# Substitutions in a minibinder against Brachyspira HPr

The target was HPr, the phosphocarrier protein of the phosphotransferase system, from Brachyspira.

Target sequence: MESFKYIINNTNNIHARPLSELAKIAKDSECDVTIIKDNTSKDIKKIIGIMQLGLKVGDEVIINIKGENKLKENEAKKNILNFFKTNF

Starting binder sequence: SAKEELERAIEEFFKRLRPDLEYLFTGPNLSEEDKEIAREILSQLAEEFGVSPDEVLAIMLRVIRNN

This is the structural model for those sequences.
Amino acid sequence: MESFKYIINNTNNIHARPLSELAKIAKDSECDVTIIKDNTSKDIKKIIGIMQLGLKVGDEVIINIKGENKLKENEAKKNILNFFKTNF
Amino acid sequence: SAKEELERAIEEFFKRLRPDLEYLFTGPNLSEEDKEIAREILSQLAEEFGVSPDEVLAIMLRVIRNN
């Protein structure tokens, strides 16, 4: 399992199209990817769940990535972290 | 009730996402990608609140009309 923490810097892209793109990245990774805020865990493939977190600038989230092997987990982590840096 | 919770959730989404939701559910000439996103939103809300996708759509359109 791979993991990273991220502090939300920008919430302008927390809406349907960017979240759908993030969901697609997670789906294509073949990993189970969850976002955790304040002990609430949501599957990032489900964009409604992410919207329900009510993310604000300064919020810390934990992204957990569980896949079948380390190679897939590391590739997923790279792609998802890059998406977060670009959009959040 | 599940329907009341759904309507409240949609109202909260609408406060943040009005242009996005209004376009996806009332807009003309949606792309196939946009149609897929709209269907996915209906499906996820239907699953979460235990109602049909048709009922989600009806509530969504009511919230859009009233705002």
């Amino acid at each position: 399992m791979e993991s990273f923490k991220y502090i939300i810097n920008n919430t302008n892209n927390i809406h349907a199209r960017p979240l759908s793109e993030l969901a697609k990245i997670a789906k294509d990774s073949e990993c189970d990817v969850t976002i955790i805020k304040d002990n609430t865990s949501k599957d990032i493939k489900k964009i409604i769940g992410i919207m329900q977190l009510g993310l604000k600038v300064g919020d810390e989230v934990i992204i957990n990535i569980k896949g079948e092997n380390k190679l897939k987990e590391n590739e997923a982590k790279k792609n998802i972290l890059n998406f977060f840096k670009t959009n959040f | 009730s599940a329907k009341e919770e759904l309507e409240r959730a949609i109202e909260e989404f609408f406060k943040r996402l009005r242009p996005d939701l209004e376009y996806l559910f009332t807009g003309p000439n949606l792309s196939e990608e946009d149609k897929e996103i709209a269907r996915e939103i209906l499906s996820q809300l239907a699953e979460e609140f235990g109602v049909s996708p048709d009922e989600v759509l009806a509530i969504m359109l009511r919230v859009i009309r009233n705002n």

All structures and binding outcomes described here were computed, not measured.

## Trial 1: L17F

L17, on the binder's first helix, lay against target H15 and M51. What L17F produced was far tighter predicted binding, and the substitution was carried forward. The phenylalanine kept both contacts and reached target I14, while binder R16 gained a hydrogen bond to the backbone of target L55. The larger ring probably filled this largely nonpolar patch more completely.

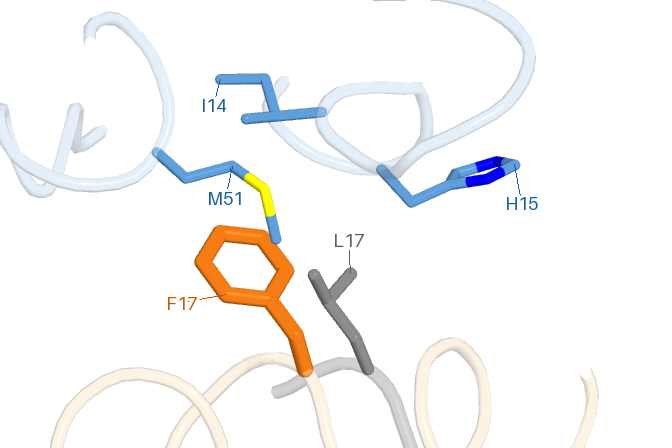
L17F beside target I14, H15 and M51, with the old side chain gray, the new one orange and target residues blue. Each close-up shows one of several predicted models, with close polar atoms joined by dashes; some don't hold up in repeat predictions, and the text doesn't count them.

## Trial 2: F13L

One turn away, binder F13 touched target I48, M51 and Q52. The F13L variant was predicted to bind more strongly than the best design so far, and took its place, carrying both substitutions forward. Leucine retained only the M51 contact, so the contacts alone did not explain the gain.

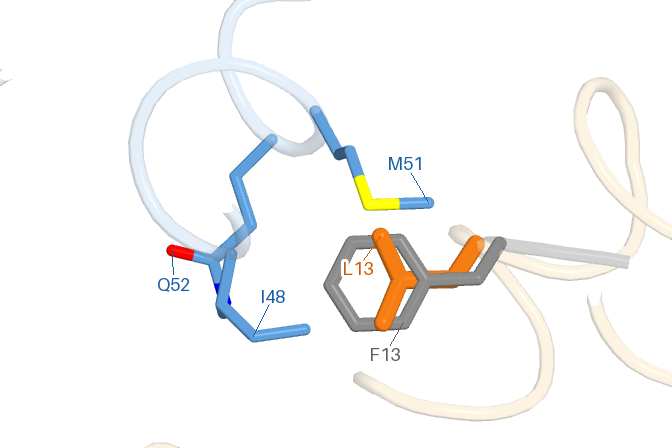
F13L with target I48, M51 and Q52.

## Trial 3: D34E

D34, on the binder's second helix, formed a salt bridge with target R17. Relative to the best design so far, D34E seemed to leave modelled complex formation essentially unaffected, and was not kept. Glutamate preserved the bridge and also rested against R17, suggesting that either length of acidic side chain served.

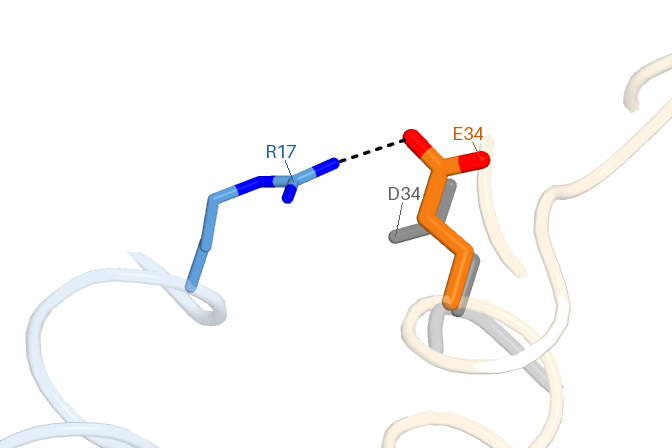
D34E with target R17.

## Trial 4: E48K

Binder E48, late in the second helix, hydrogen-bonded to target Q52. For predicted binding, E48K was about neutral, and glutamate stayed. Lysine also bonded to Q52 but approached the like charge of target K42, and binder E40 lost its salt bridge with target K27. Neither electrostatic change appeared to matter much.

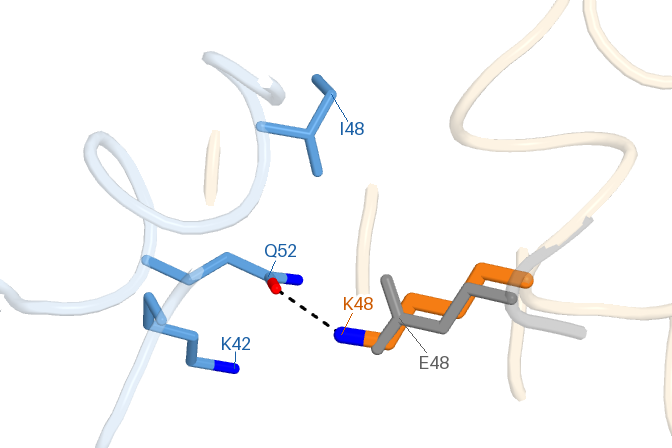
E48K with target K42, I48 and Q52.

## Trial 5: D20I

Binder D20, in the first helix, sat against target A16 and hydrogen-bonded to its backbone. D20I produced far weaker computed binding and was discarded. Isoleucine only grazed target A16 and R17, and binder F17 lost contact with target I14. A carboxylate can accept a hydrogen bond from an exposed amide at the start of a helix, whereas a hydrocarbon cannot, so the substitution probably removed an anchor.

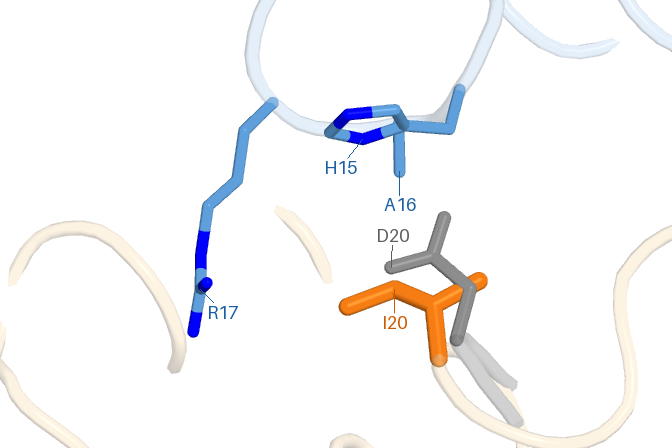
D20I with target H15, A16 and R17.

## Trial 6: E33F

Binder E33, early in the second helix, only brushed target K24. The E33F variant was expected to bind on par with the best design so far, and was not adopted. The ring lay against target R17 and S20, and binder I37 gained contact with target A16. Extra contact at this apparently peripheral position brought no clear benefit.

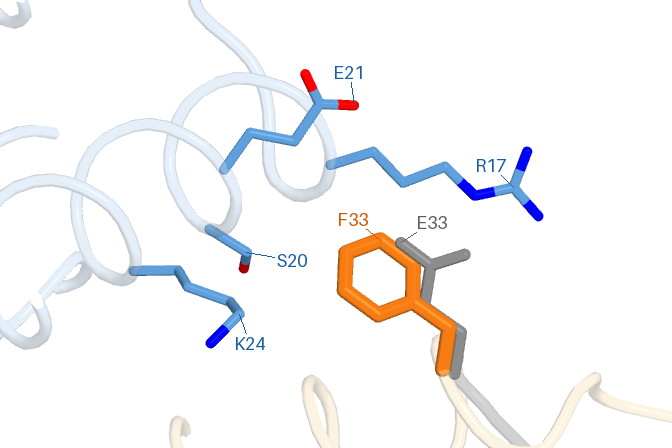
E33F with target R17, S20, E21 and K24.

## Trial 7: L45T

Binder L45, in the second helix, rested on target I48. Relative to the best design so far, L45T seemed to disfavor complex formation in the model, so leucine stayed. Threonine scarcely reached I48, which gained a contact with binder L13 but lost one with binder I41. The shorter, more polar side chain probably covered this hydrophobic residue less well.

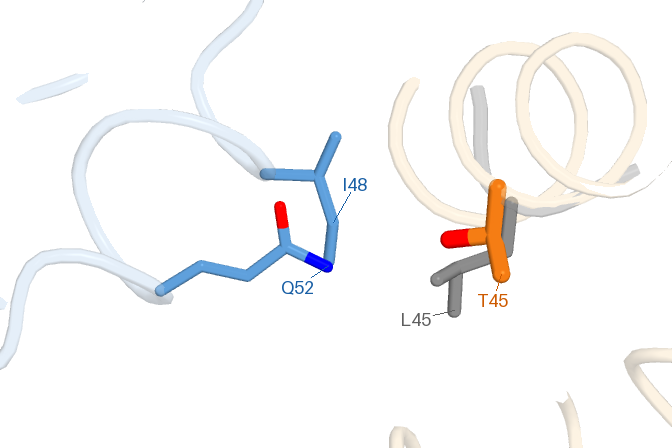
L45T with target I48 and Q52.

## Trial 8: L45K

The same binder leucine, lying on target I48, was next exchanged for lysine. For predicted binding, L45K was severely detrimental, and it was dropped. Lysine still touched I48, as binder L13 now did, so lost contact was not the explanation. More likely, placing a charge beside a nonpolar surface carried a heavy cost in lost hydration.

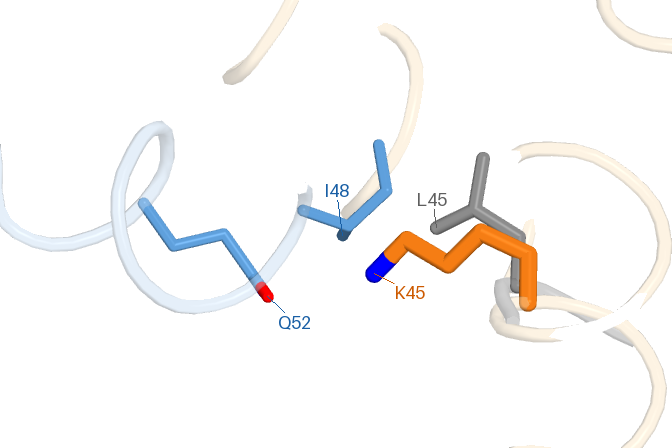
L45K with target I48 and Q52.

## Trial 9: I41F

Binder I41, midway along the second helix, met target I47 and I48. What I41F produced was weaker predicted binding, and isoleucine was retained. The ring touched target I48 and M51 but no longer I47. A compact, branched side chain seemed to fit the two target isoleucines better.

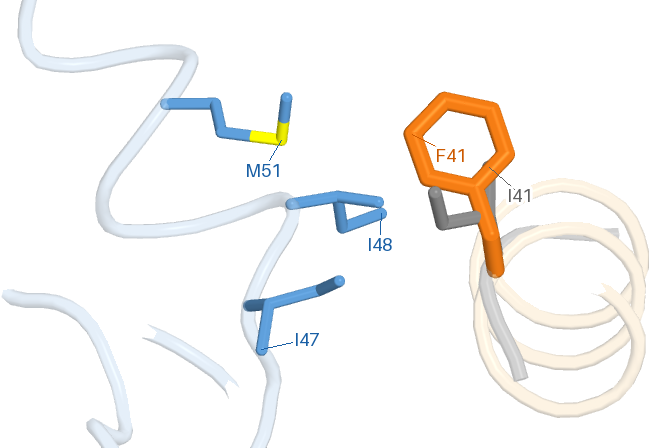
I41F with target I47, I48 and M51.

## Trial 10: Q44E

Binder Q44, a turn further on, touched target K46 and I48 and hydrogen-bonded to the backbone of target I47 and I48. The Q44E variant was predicted to bind about as well as the best design so far, which remained unchanged. Glutamate kept these interactions and added contact with I47. Both side chains offer an oxygen to backbone amides, which probably mattered more than charge.

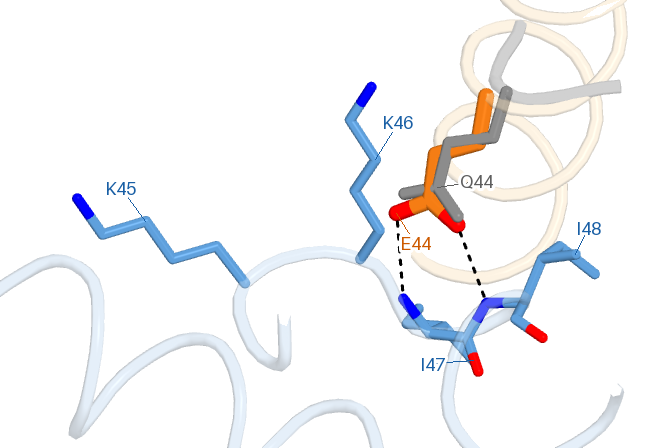
Q44E with target K45, K46, I47 and I48.

## Trial 11: D34W

Tryptophan replaced binder D34, the salt-bridge partner of target R17. Against the best design so far, D34W appeared to disfavor modelled complex formation and was set aside. The indole leaned on R17, and binder D20 gained contact with target H15, but the bridge was gone. Since glutamate had been tolerated, the missing negative charge was the likely cause.

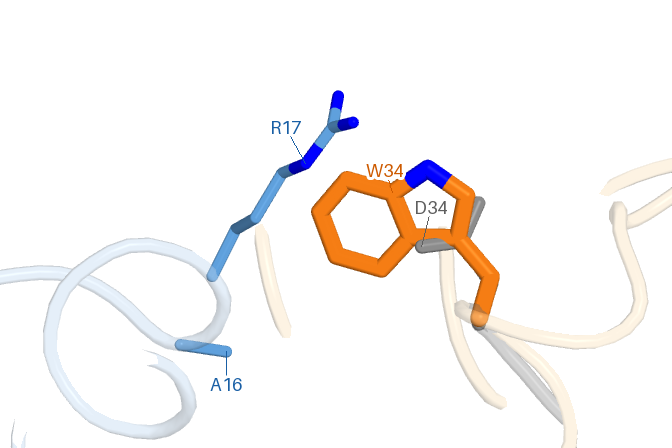
D34W with target A16 and R17.

## Trial 12: F17W

In the best design so far, binder F17 nestled against target I14 and M51. For computed binding, F17W was detrimental, and phenylalanine stayed. Tryptophan kept those contacts, added target H15 and L19, and hydrogen-bonded to the M51 backbone, but binder D20 no longer rested against target A16. The bulkier ring may have overfilled the site and disturbed its neighbor.

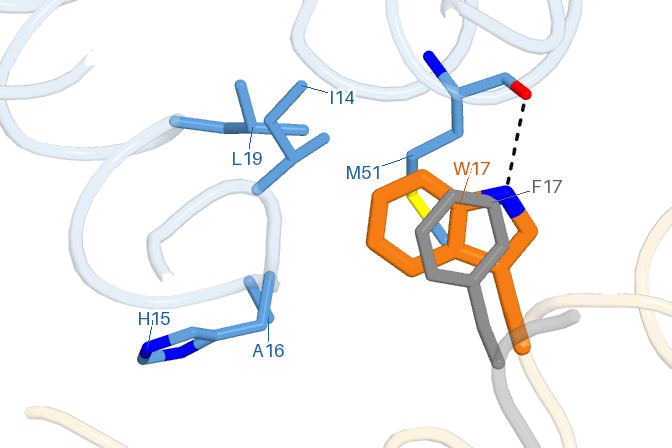
F17W with target I14, H15, A16, L19 and M51.

## Trial 13: I37V

Binder I37, in the second helix, lay across target R17 and S20. I37V produced essentially unaltered predicted binding and was not retained. Valine touched target A16 instead, while binder D20 met target H15 and binder E33 settled against R17 in a salt bridge. These adjustments may have offset the smaller side chain.

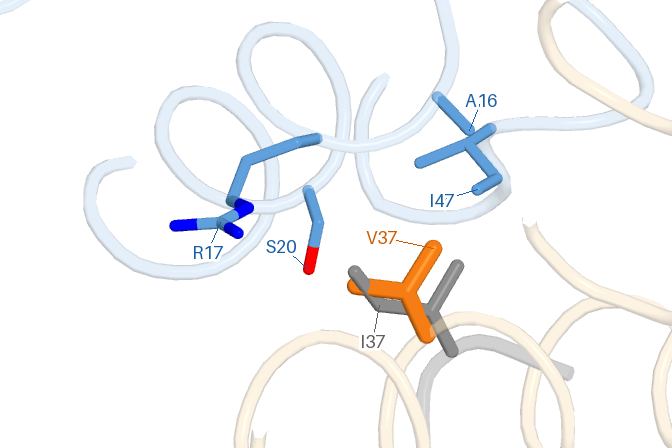
I37V with target A16, R17, S20 and I47.

## Trial 14: E33R

Arginine reversed the charge of binder E33, which had only a glancing contact with target K24. The E33R variant was expected to bind much like the best design so far, and did not displace it. Arginine touched target R17, hydrogen-bonded to its backbone and formed a salt bridge with target E21. Competition from water may have left these polar interactions with little net value.

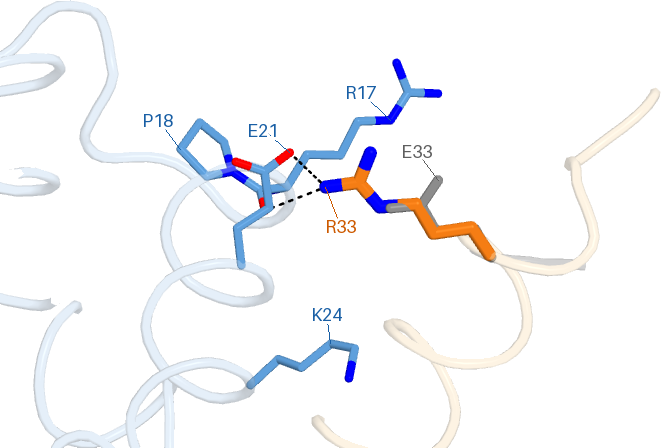
E33R with target R17, P18, E21 and K24.

## Trial 15: D20V

Valine replaced binder D20, which had touched target A16 and bonded to its backbone. Relative to the best design so far, D20V was predicted to disfavor complex formation strongly, and was discarded. Valine made only faint contact with A16, and binder F17 again lost target I14. The resemblance to D20I supported the idea that the hydrogen bond held the first helix in place.

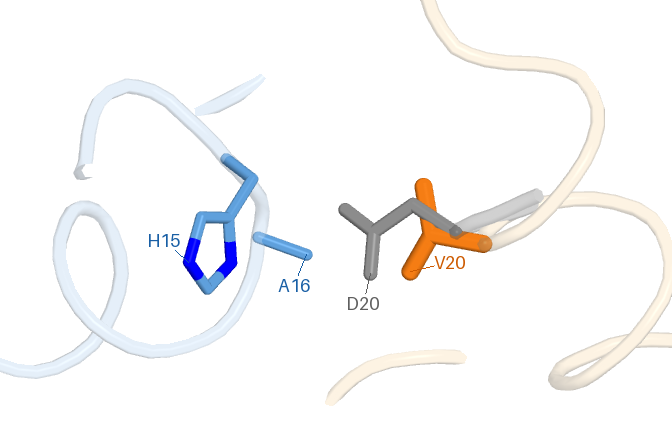
D20V with target H15 and A16.

## Trial 16: E33D

Binder E33, just within reach of target K24, was shortened to aspartate. For predicted binding, E33D was roughly neutral, and it was not kept. Aspartate made no persistent contact with the target, again suggesting that this position contributed little.

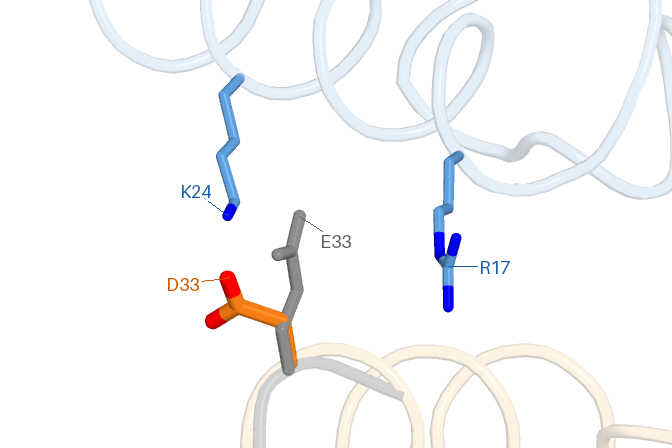
E33D with target R17 and K24.

## Trial 17: I37S

Serine replaced binder I37, which had covered target R17 and S20. What I37S produced was weaker modelled binding, so isoleucine stayed. Serine touched target A16 and hydrogen-bonded to S20. Binder E40 also bonded to S20, binder E33 met R17, and binder D20 shifted its packing from A16 to target H15. Given that valine had been tolerated, the new polar bonds probably could not make up for lost nonpolar surface.

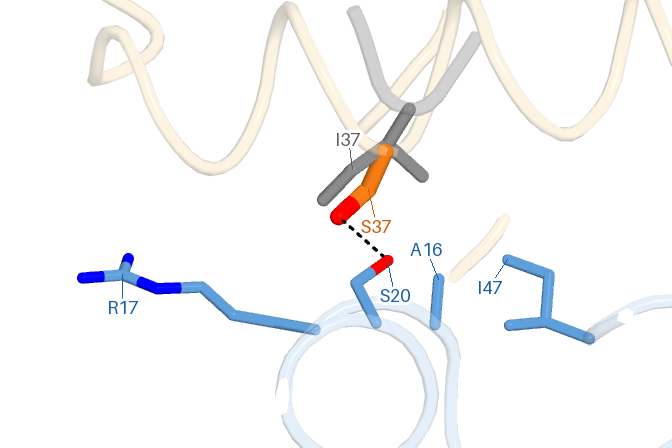
I37S with target A16, R17, S20 and I47.

## The final design and what the target wants

The best design overall carried L17F and F13L. It had a confidently modelled interface and was predicted to bind far better than the starting design.

Final binder sequence: SAKEELERAIEELFKRFRPDLEYLFTGPNLSEEDKEIAREILSQLAEEFGVSPDEVLAIMLRVIRNN

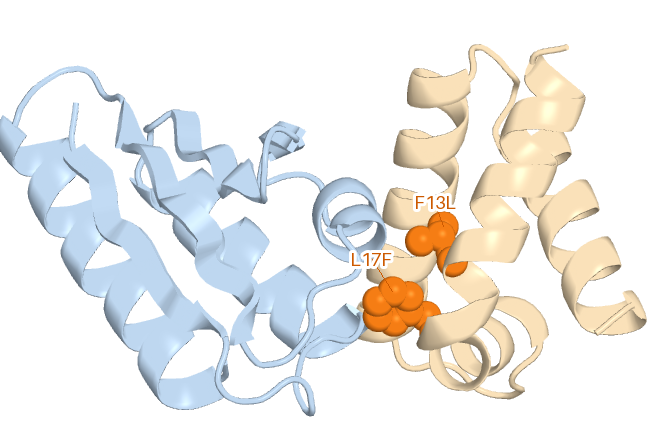
The whole final complex, with the target pale blue, the binder pale orange and the side chains changed by F13L and L17F as orange spheres.

The predictions favored well-sized nonpolar side chains over target I14, I47, I48 and M51. On the binder, this meant phenylalanine at 17 rather than leucine or tryptophan, leucine at 13 and isoleucine at 41 rather than phenylalanine, and leucine at 45 rather than threonine or, especially, lysine. At binder position 37, isoleucine or valine was preferred to serine.

Around that core, the predictions favored specific polar partners on the binder: aspartate at 20 for the backbone of target A16, and either acidic residue at 34 for target R17. Branched hydrocarbons at 20 were among the costliest substitutions, and tryptophan at 34 was also disfavored. Glutamine and glutamate at binder position 44 served about equally against the backbone of target I47 and I48. Binder positions 33 and 48 tolerated even charge reversal, and added contacts alone were no reliable guide to tighter predicted binding.